# Substitutions in a nanobody modelled against an Escherichia DUF2787 protein

## Starting design

The starting design was a 113-residue nanobody (VHH), modelled against a DUF2787 domain-containing protein from Escherichia. Whether a change strengthened or weakened binding was predicted by computation, as were all structures, and none of this was checked experimentally.

Target sequence, possibly one domain of the protein: MLDIYPSLSLILRYIYCLVFQGASSLNVVDVNPPLRNHHSAITINFRDKSYSPEKGGYHPVEIRLINSGDTWYFDYVTDFGYVGVVYPELEKTLDFSWTDGYAWAAFAGDLPDADGIELYKLWQQNFVAYWITGVFTTSVCWE

Starting nanobody sequence: DVQLVESGGGLVQPGGSLRLSCAASESINPLDNFAWYRQGPGEQRELVAVIIVNGLTLYADSVKGRFTISRDNAKNMVYLLMSNLRPEDTAVYYCNRFFKNPWGQGTQVTVSS

The predicted pose of the binder on its target:
């Protein structure tokens, strides 16, 4: 099975640096191994503050990880965008759920599993490239 | 079912450029998502570029920086601009709405070394 997660080590290093080392941006960092199991979940929001219907920009992304049995798993990855011509509204446009086992795209609906995996792999490669360049401001919510 | 018709393929030299076109056989919702796929000789069909209704574009690493997906909502057309073509880009190229339509016949791109 192809790896359909964002690079788990990159995500964990990002979280570790953000929470434990005070880093405000994504960098490749040599961090200590795993997160402590004091939390059940983390939700990370990635935002380009300049993103608007008029100017475009980098679309908002939300990633949620859940803790089960000393191991962190992806819950979902969601990409958002402004949709609509006259009154654009920010809506989900891609949604990938490991917990519920689906891949979804606006106006296409749920995708067959193989197609969803292929789309997610493409999405992940693009997202990681943007994330590394520092285009996003991030916020974190622990549970 | 709406048919999507691919055109614009051909024989080009390495380093050359082509623009592929994707036209609907009848009106389609201009807010749909579109993708270009390709299938090389003896290979599985692979996703090359995607344009999402919100304008998000995604590219396979093998074509990023060389290919550009775009659409013209007024003409109900989707394009794939291919530049700096390489022999490994040789394939039949297909346009689709994330598997909402039957596959078309595609358009052959051949990059001859």
């Amino acid at each position: 099975m192809l790896d359909i997660y964002p690079s788990l080590s990159l995500i964990l290093r990002y979280i570790y640096c953000l929470v434990f080392q005070g880093a405000s941006s994504l960098n490749v960092v040599d961090v200590n191994p795993p997160l402590r199991n004091h939390h059940s979940a983390i939700t990370i929001n990635f935002r380009d503050k300049s993103y608007s219907p008029e100017k475009g920009g980098y679309h908002p992304v939300e990633i949620r990880l859940i803790n089960s049995g000393d191991t962190w798993y992806f819950d979902y990855v969601t990409d958002f965008g402004y949709v609509g011509v006259v009154y654009p509204e920010l809506e989900k446009t891609l949604d990938f759920s490991w917990t519920d086992g689906y891949a979804w795209a606006a106006f296409a609906g749920d995708l067959p599993d193989a197609d969803g995996i292929e789309l997610y792999k493409l999405w992940q490669q693009n997202f990681v490239a943007y994330w590394i360049t520092g285009v996003f401001t991030t916020s974190v919510c622990w549970e | 079912d709406v048919q999507l018709v691919e055109s614009g393929g051909g024989l080009v030299q390495p380093g050359g450029s082509l623009r592929l076109s994707c036209a609907a056989s009848e009106s389609i919702n201009p807010l749909d998502n579109f993708a270009w796929y390709r299938q090389g000789p003896g290979e599985q069909r692979e996703l090359v570029a995607v344009i999402i209704v919100n304008g998000l574009t995604l590219y396979a690493d093998s074509v990023k920086g060389r290919f550009t997906i775009s659409r013209d909502n007024a003409k109900n057309m989707v394009y794939l601009l291919m530049s700096n073509l390489r022999p490994e880009d040789t394939a039949v190229y297909y346009c689709n709405r994330f598997f909402k339509n039957p596959w078309g016949q595609g358009t052959q791109v051949t990059v001859s070394s």

Numbering is sequential along each chain and does not follow an antibody scheme. The nanobody's CDR2 spanned the site, reaching the target's strands and loops through V53, N54 and L56, and a helical face through V50, L58 and Y59. Framework residues L47 and D61, with F98 and F99 of CDR3, also met that face, which ran from target D115 to N126. CDR1 residues L31 and N33, with K100 of CDR3, lay against target A106 to A108.

Each design was built on and compared with the reference, meaning the best design up to that point. Substitutions always refer to the nanobody.

## Design 1: V53G

V53 in CDR2, which rested against target V83 and F107, was replaced by glycine. The design scored far below the reference, and no reliable binding arrangement emerged. Glycine probably gave up a nonpolar contact while making the loop more flexible.

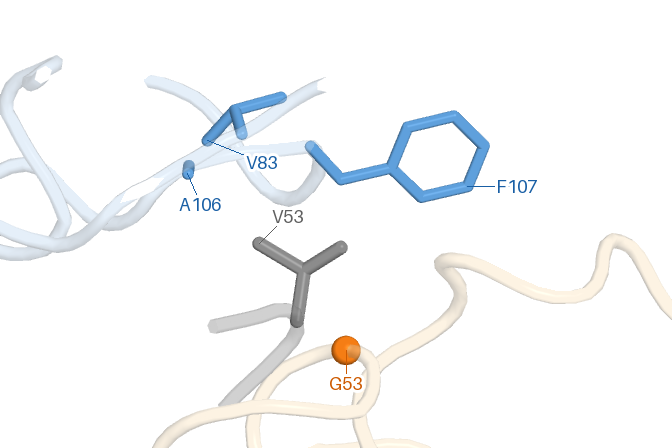
V53G is shown near target V83, A106 and F107, with the old side chain gray, the new one orange and target residues blue. The close-ups each come from a single predicted structure, whose polar contacts are dashed; the text goes by what most predictions agree on, which may be fewer bonds.

## Design 2: N54Y

N54 in CDR2 hydrogen-bonded to target H59 and T93 and lay against target G81. Tyrosine in its place was predicted to be strongly deleterious. The complex could not be modelled with confidence, perhaps because a large, rigid ring did not fit so close to the target's strands.

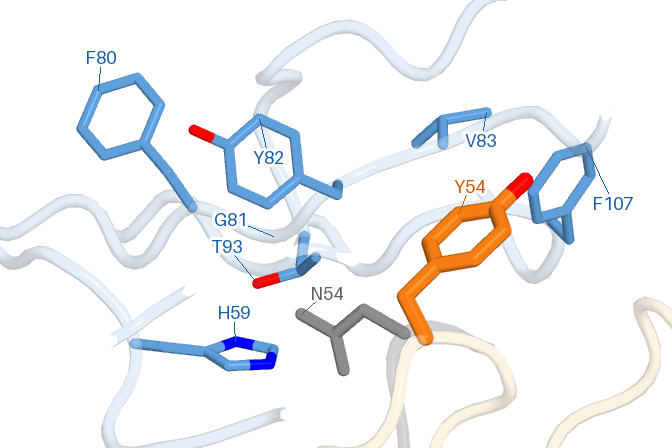
N54Y is shown with target H59, G81, V83 and T93.

## Design 3: L56Y and F99Y

Tyrosine replaced both L56 in CDR2, which touched target H59, and F99 in CDR3, which touched target D115. Predicted binding was much weaker, and the nanobody's placement became uncertain. Both substitutions added bulk and a hydroxyl group, but this design could not separate their effects.

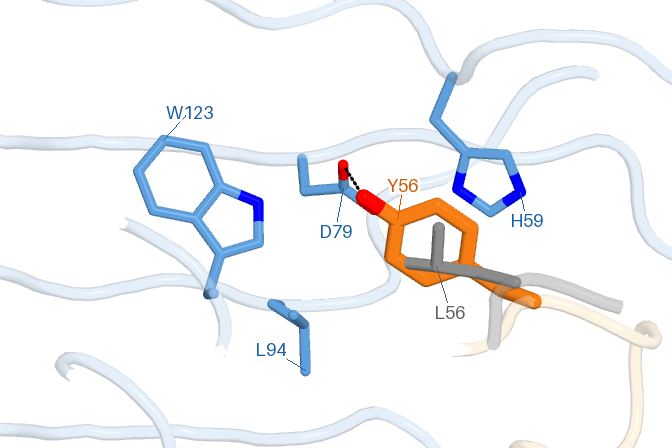
L56Y is shown with target H59, D79, L94 and W123.

## Design 4: I52L and L56F

Two CDR2 residues were changed together: I52, which only grazed target T93 and L94, and L56, which sat against target H59. The calculation strongly disfavored the pair and gave no dependable pose. Both positions stayed hydrophobic, so altered shape was a plausible cause, although neither substitution could be singled out.

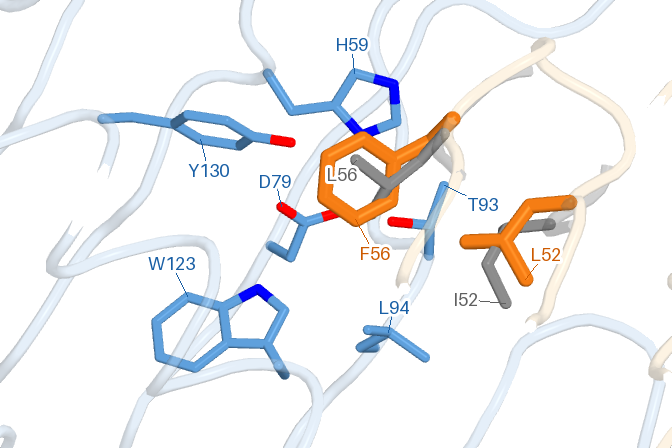
I52L and L56F are shown with target H59, T93, L94 and W123.

## Design 5: V53I

Isoleucine lengthened V53 by one carbon at its contact with target V83 and F107. This was expected to hurt considerably, and no convincing complex was obtained. Since glycine had also fared poorly, the position appeared to need a compact side chain, with little space for extension.

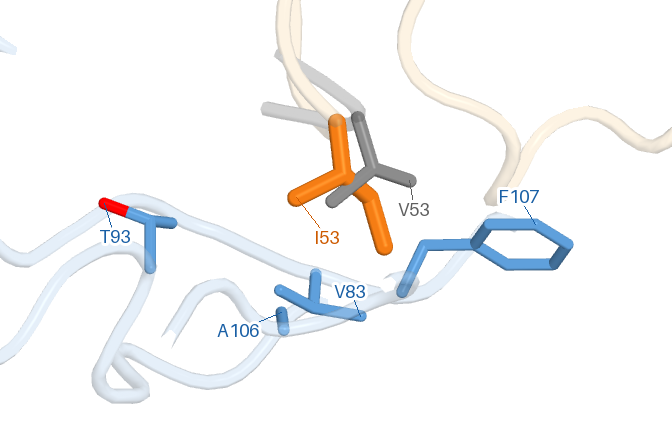
V53I is shown with target V83, T93, A106 and F107.

## Design 6: N33D

N33 in CDR1 formed a hydrogen bond to the backbone of target A106. With aspartate there, the design scored well below the reference and had no trustworthy pose. Aspartate keeps the shape of asparagine but is charged and cannot donate a side-chain hydrogen bond, which would matter if the partner was the backbone carbonyl.

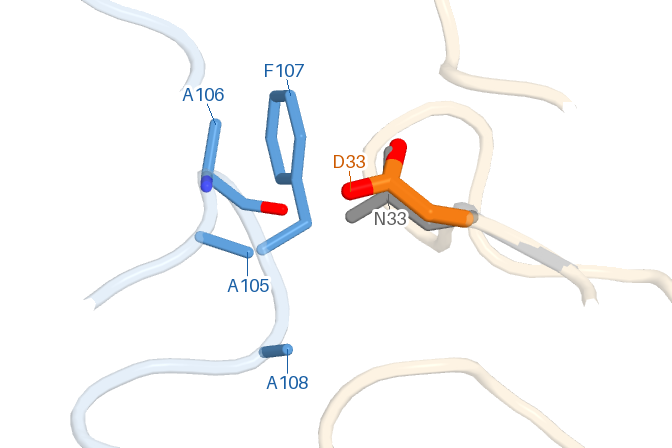
N33D is superimposed on the reference pose beside target A105 to A108.

## Design 7: N54G and L56Y

Glycine replaced N54, the hydrogen-bond partner of target H59 and T93, while tyrosine replaced L56, which also touched target H59. The combination was predicted to be highly deleterious, and the binding mode was left unresolved. A looser loop, a crowded ring or both could have been responsible.

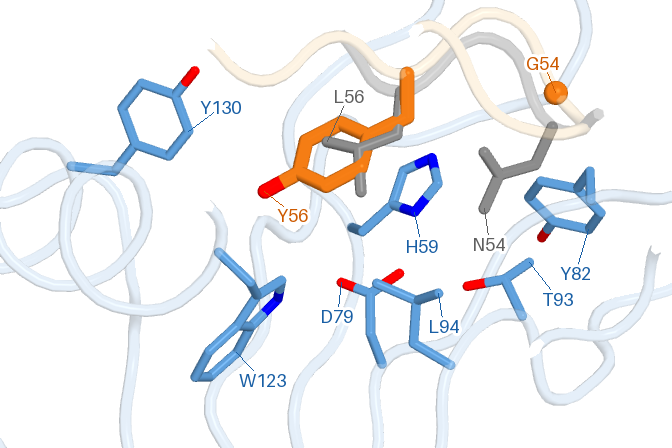
N54G and L56Y are shown with target H59, D79, T93 and L94.

## Design 8: Y59E

Y59 in CDR2, whose backbone hydrogen-bonded to target N126, was changed to glutamate. Predicted binding became far weaker, with no well-defined complex. The contact did not explain this, since glutamate has the same backbone atoms. The tyrosine ring may have supported the nanobody's local structure.

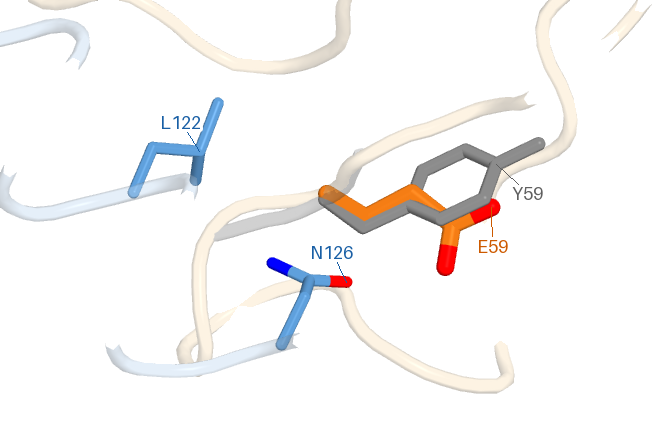
Y59E is superimposed on the reference pose beside target L122 and N126.

## Design 9: N33R

Arginine was placed at N33, the CDR1 residue bonded to the backbone of target A106. The calculation heavily disfavored it and could not position the nanobody reliably. Arginine can donate hydrogen bonds but is long and charged. Together with N33D, this suggested a preference for a short, neutral amide.

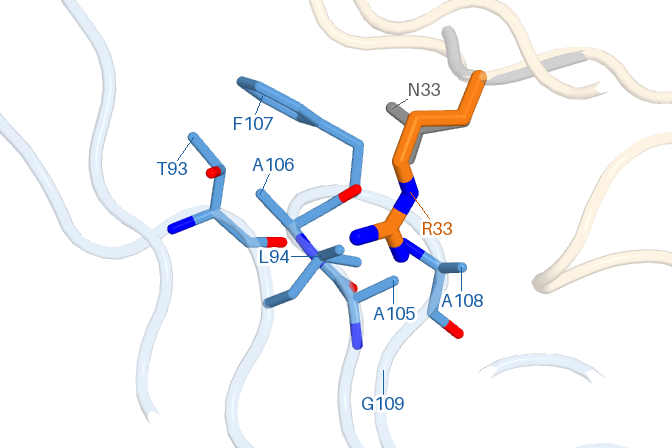
N33R is superimposed on the reference pose near target T93, L94 and A105 to G109.

## Design 10: L58F

L58 in CDR2 nestled against L122, W123 and N126 on the target's helical face. Phenylalanine was expected to hurt substantially, and it yielded no credible pose. The broad, flat ring probably fitted poorly in a space that suited a branched aliphatic side chain.

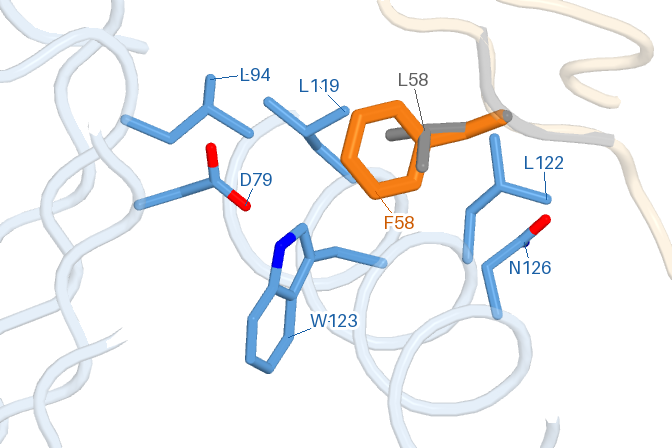
L58F is superimposed on the reference pose near target L119, L122, W123 and N126.

## Design 11: F99S

F99 in CDR3 held its ring against target D115 and was replaced by serine. This design scored above the reference and became the new one. S99 hydrogen-bonded to target D115, as did nanobody Y37, while nanobody V50 gained contact with target L119 and nanobody I52 with target L94. A small hydroxyl group was probably a better neighbor for the carboxylate than a bulky nonpolar ring, and may have let the surfaces settle closer.

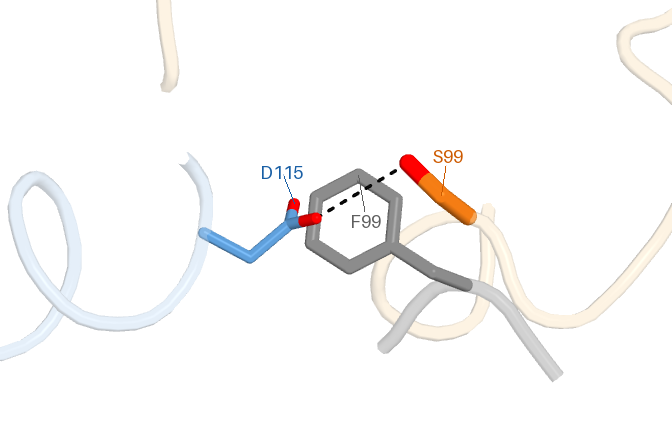
F99S is shown with target D115.

## Design 12: L31P and N54M

Proline replaced L31 in CDR1, which leaned on target F107, and methionine replaced N54, which hydrogen-bonded to target H59 and T93. The pair was predicted to be beneficial, and both joined F99S in the reference.

P31 made only marginal contact with target F107, whereas M54 lay against target V83, T93 and A106. Nanobody V50 and L56 picked up contacts with target L122 and L94, respectively. The hydrogen bonds from nanobody Y37 to target D115 and from nanobody K100 to the target A108 backbone were lost, as was the contact of nanobody D61 with target Q125. Proline may have stiffened CDR1, and flexible methionine may have fitted where tyrosine had not, but their contributions were not separated.

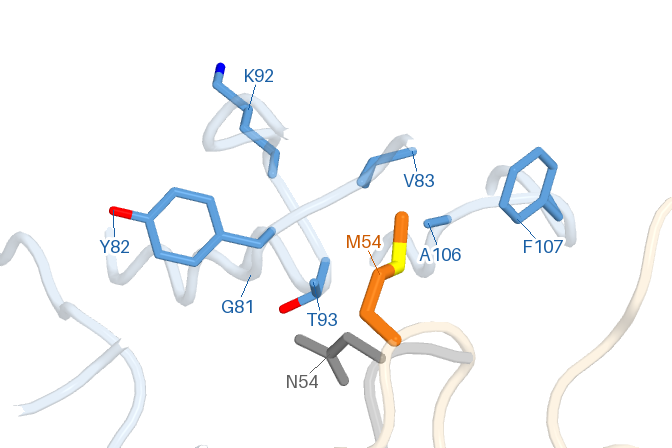
N54M is shown with target G81, V83, T93 and A106.

## Design 13: F98D

In the reference, F98 of CDR3 covered target L111, D115 and L119. Aspartate made predicted binding much weaker and left the pose in doubt. It removed a hydrophobic surface from beside the leucines and probably brought a negative charge close to target D115.

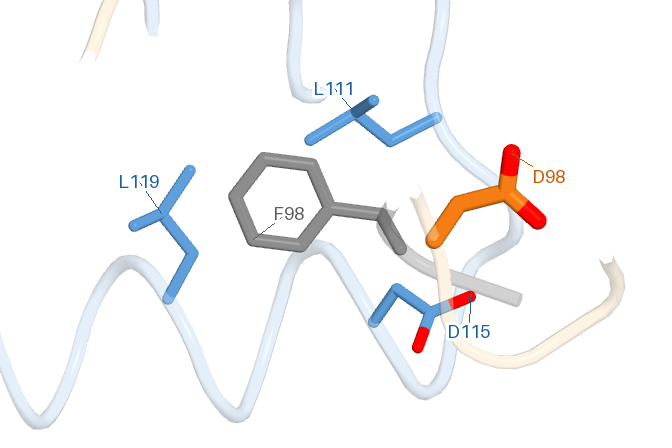
F98D is superimposed on the reference pose beside target L111, D115 and L119.

## Design 14: L56Y

L56, which now touched target H59 and L94, was changed to tyrosine on its own. The calculation strongly disfavored the substitution.

Y56 kept the contact with target H59 and hydrogen-bonded to target D79, but no longer touched target L94. Nanobody D61 gained packing and a backbone hydrogen bond with target Q125. However, nanobody I52 lost contact with target L94, and nanobody L47 lost its backbone hydrogen bond to target E118. The ring apparently shifted the interface at a cost that the new bonds did not repay. It may also have contributed to the results of designs 3 and 7.

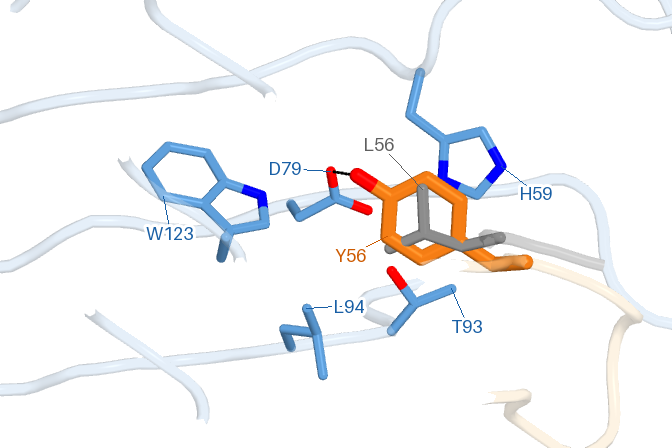
L56Y is shown with target H59, D79, T93 and L94.

## Design 15: F98Y

Tyrosine added a hydroxyl group to F98, the ring lying over target L111, D115 and L119. The design fell far below the reference in score, and no reliable complex was found. The hydroxyl may have been crowded or buried without a partner. With F98D, this pointed to a need for a nonpolar side chain.

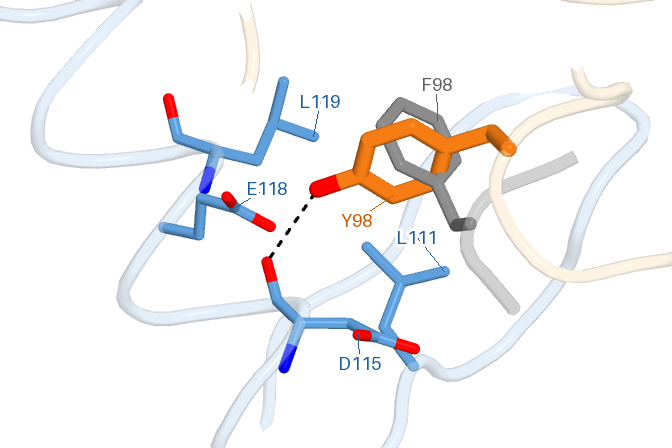
F98Y is shown with target L111, D115, E118 and L119.

## Design 16: M54A

M54, which contacted target V83, T93 and A106, was shortened to alanine. Predicted binding was stronger, and A54 was carried forward with P31 and S99.

A54 sat against target G81 and hydrogen-bonded through its backbone to target H59. Nanobody K100 regained its packing and hydrogen bond at target A108, while nanobody L56 lost contact with target L94. A methyl group probably let the loop approach the strand closely enough for its backbone to supply the polar contact. Glycine had been tested only alongside L56Y, so its own effect remained unknown.

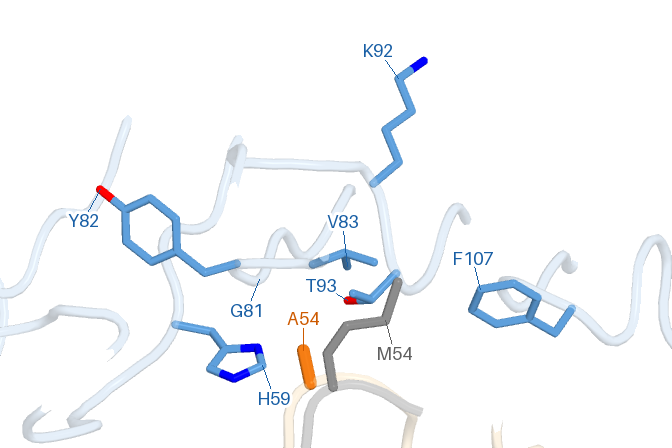
M54A is shown with target H59, G81, V83 and T93.

## Design 17: L58V

Valine shortened L58 at its contact with target L122, W123 and N126. The substitution was predicted to be markedly deleterious, and the nanobody could not be placed with confidence. Valine probably fell short of the helix. As phenylalanine had also been disfavored, the site seemed to select for leucine's length and shape.

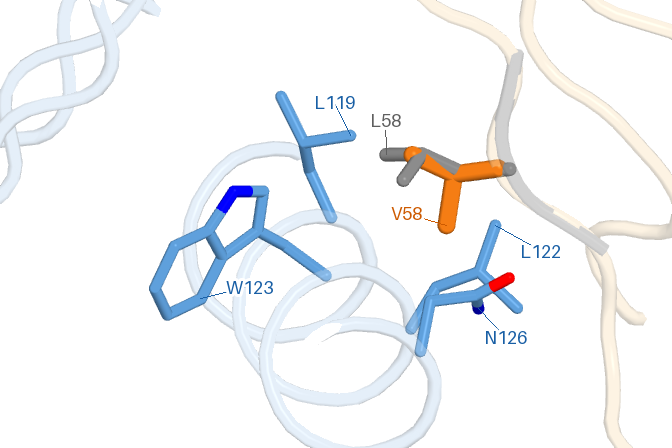
L58V is superimposed on the reference pose near target L119, L122, W123 and N126.

## Design 18: V53P

V53, by now resting on target F107 but no longer on target V83, was replaced by proline. The change was predicted to be roughly neutral, and the reference was retained. P53 preserved the contact with target F107, and nanobody K100 gained a hydrogen bond to the backbone of target D110. Proline is nonpolar and close to valine in size, which may explain why it was tolerated when glycine and isoleucine, in the starting background, were not.

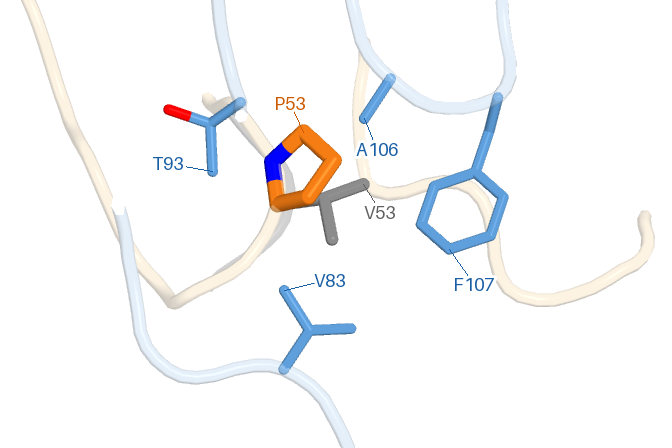
V53P is shown with target V83, T93, A106 and F107.

## Final design

Design 16 was the best overall and differed from the start by L31P, N54A and F99S. It scored far above the starting design, and its interface was predicted with confidence.

Final nanobody sequence: DVQLVESGGGLVQPGGSLRLSCAASESINPPDNFAWYRQGPGEQRELVAVIIVAGLTLYADSVKGRFTISRDNAKNMVYLLMSNLRPEDTAVYYCNRFSKNPWGQGTQVTVSS

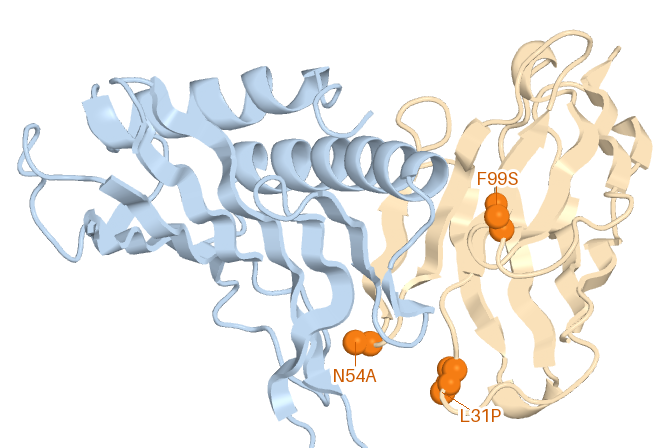
The final complex is shown with the target pale blue, the nanobody pale orange and the side chains that differ from the start as orange spheres.

## What the predictions favor against this target

On the target's helical face, the predictions favored closely fitted nonpolar side chains: nanobody L58 against target L122, W123 and N126, and nanobody F98 against target L119 and D115. Nanobody L47 and V50 extended this packing, and the backbones of nanobody L47 and Y59 hydrogen-bonded to target E118 and N126. Target D115 was best matched by a small hydrogen-bonding partner, serine at position 99.

Along the target's strands and loops, compact residues were preferred. These were alanine at 54 beside target G81 and H59, valine or proline at 53 against target F107, and leucine at 56 against target H59. The neutral amide of nanobody N33 suited the target A106 backbone, while nanobody P30, I52 and K100 met target F107, L94 and A108, respectively. Proline at 31 was retained, although its own benefit was not established.

The predictions argued against aromatic rings at positions 54, 56 and 58, valine at 58, and glycine or isoleucine at 53. They also disfavored charge at 33, glutamate at 59 and polar groups at 98. Overall, they favored side chains sized to the available space, with new hydrogen bonds worth adding only where the surrounding fit was preserved.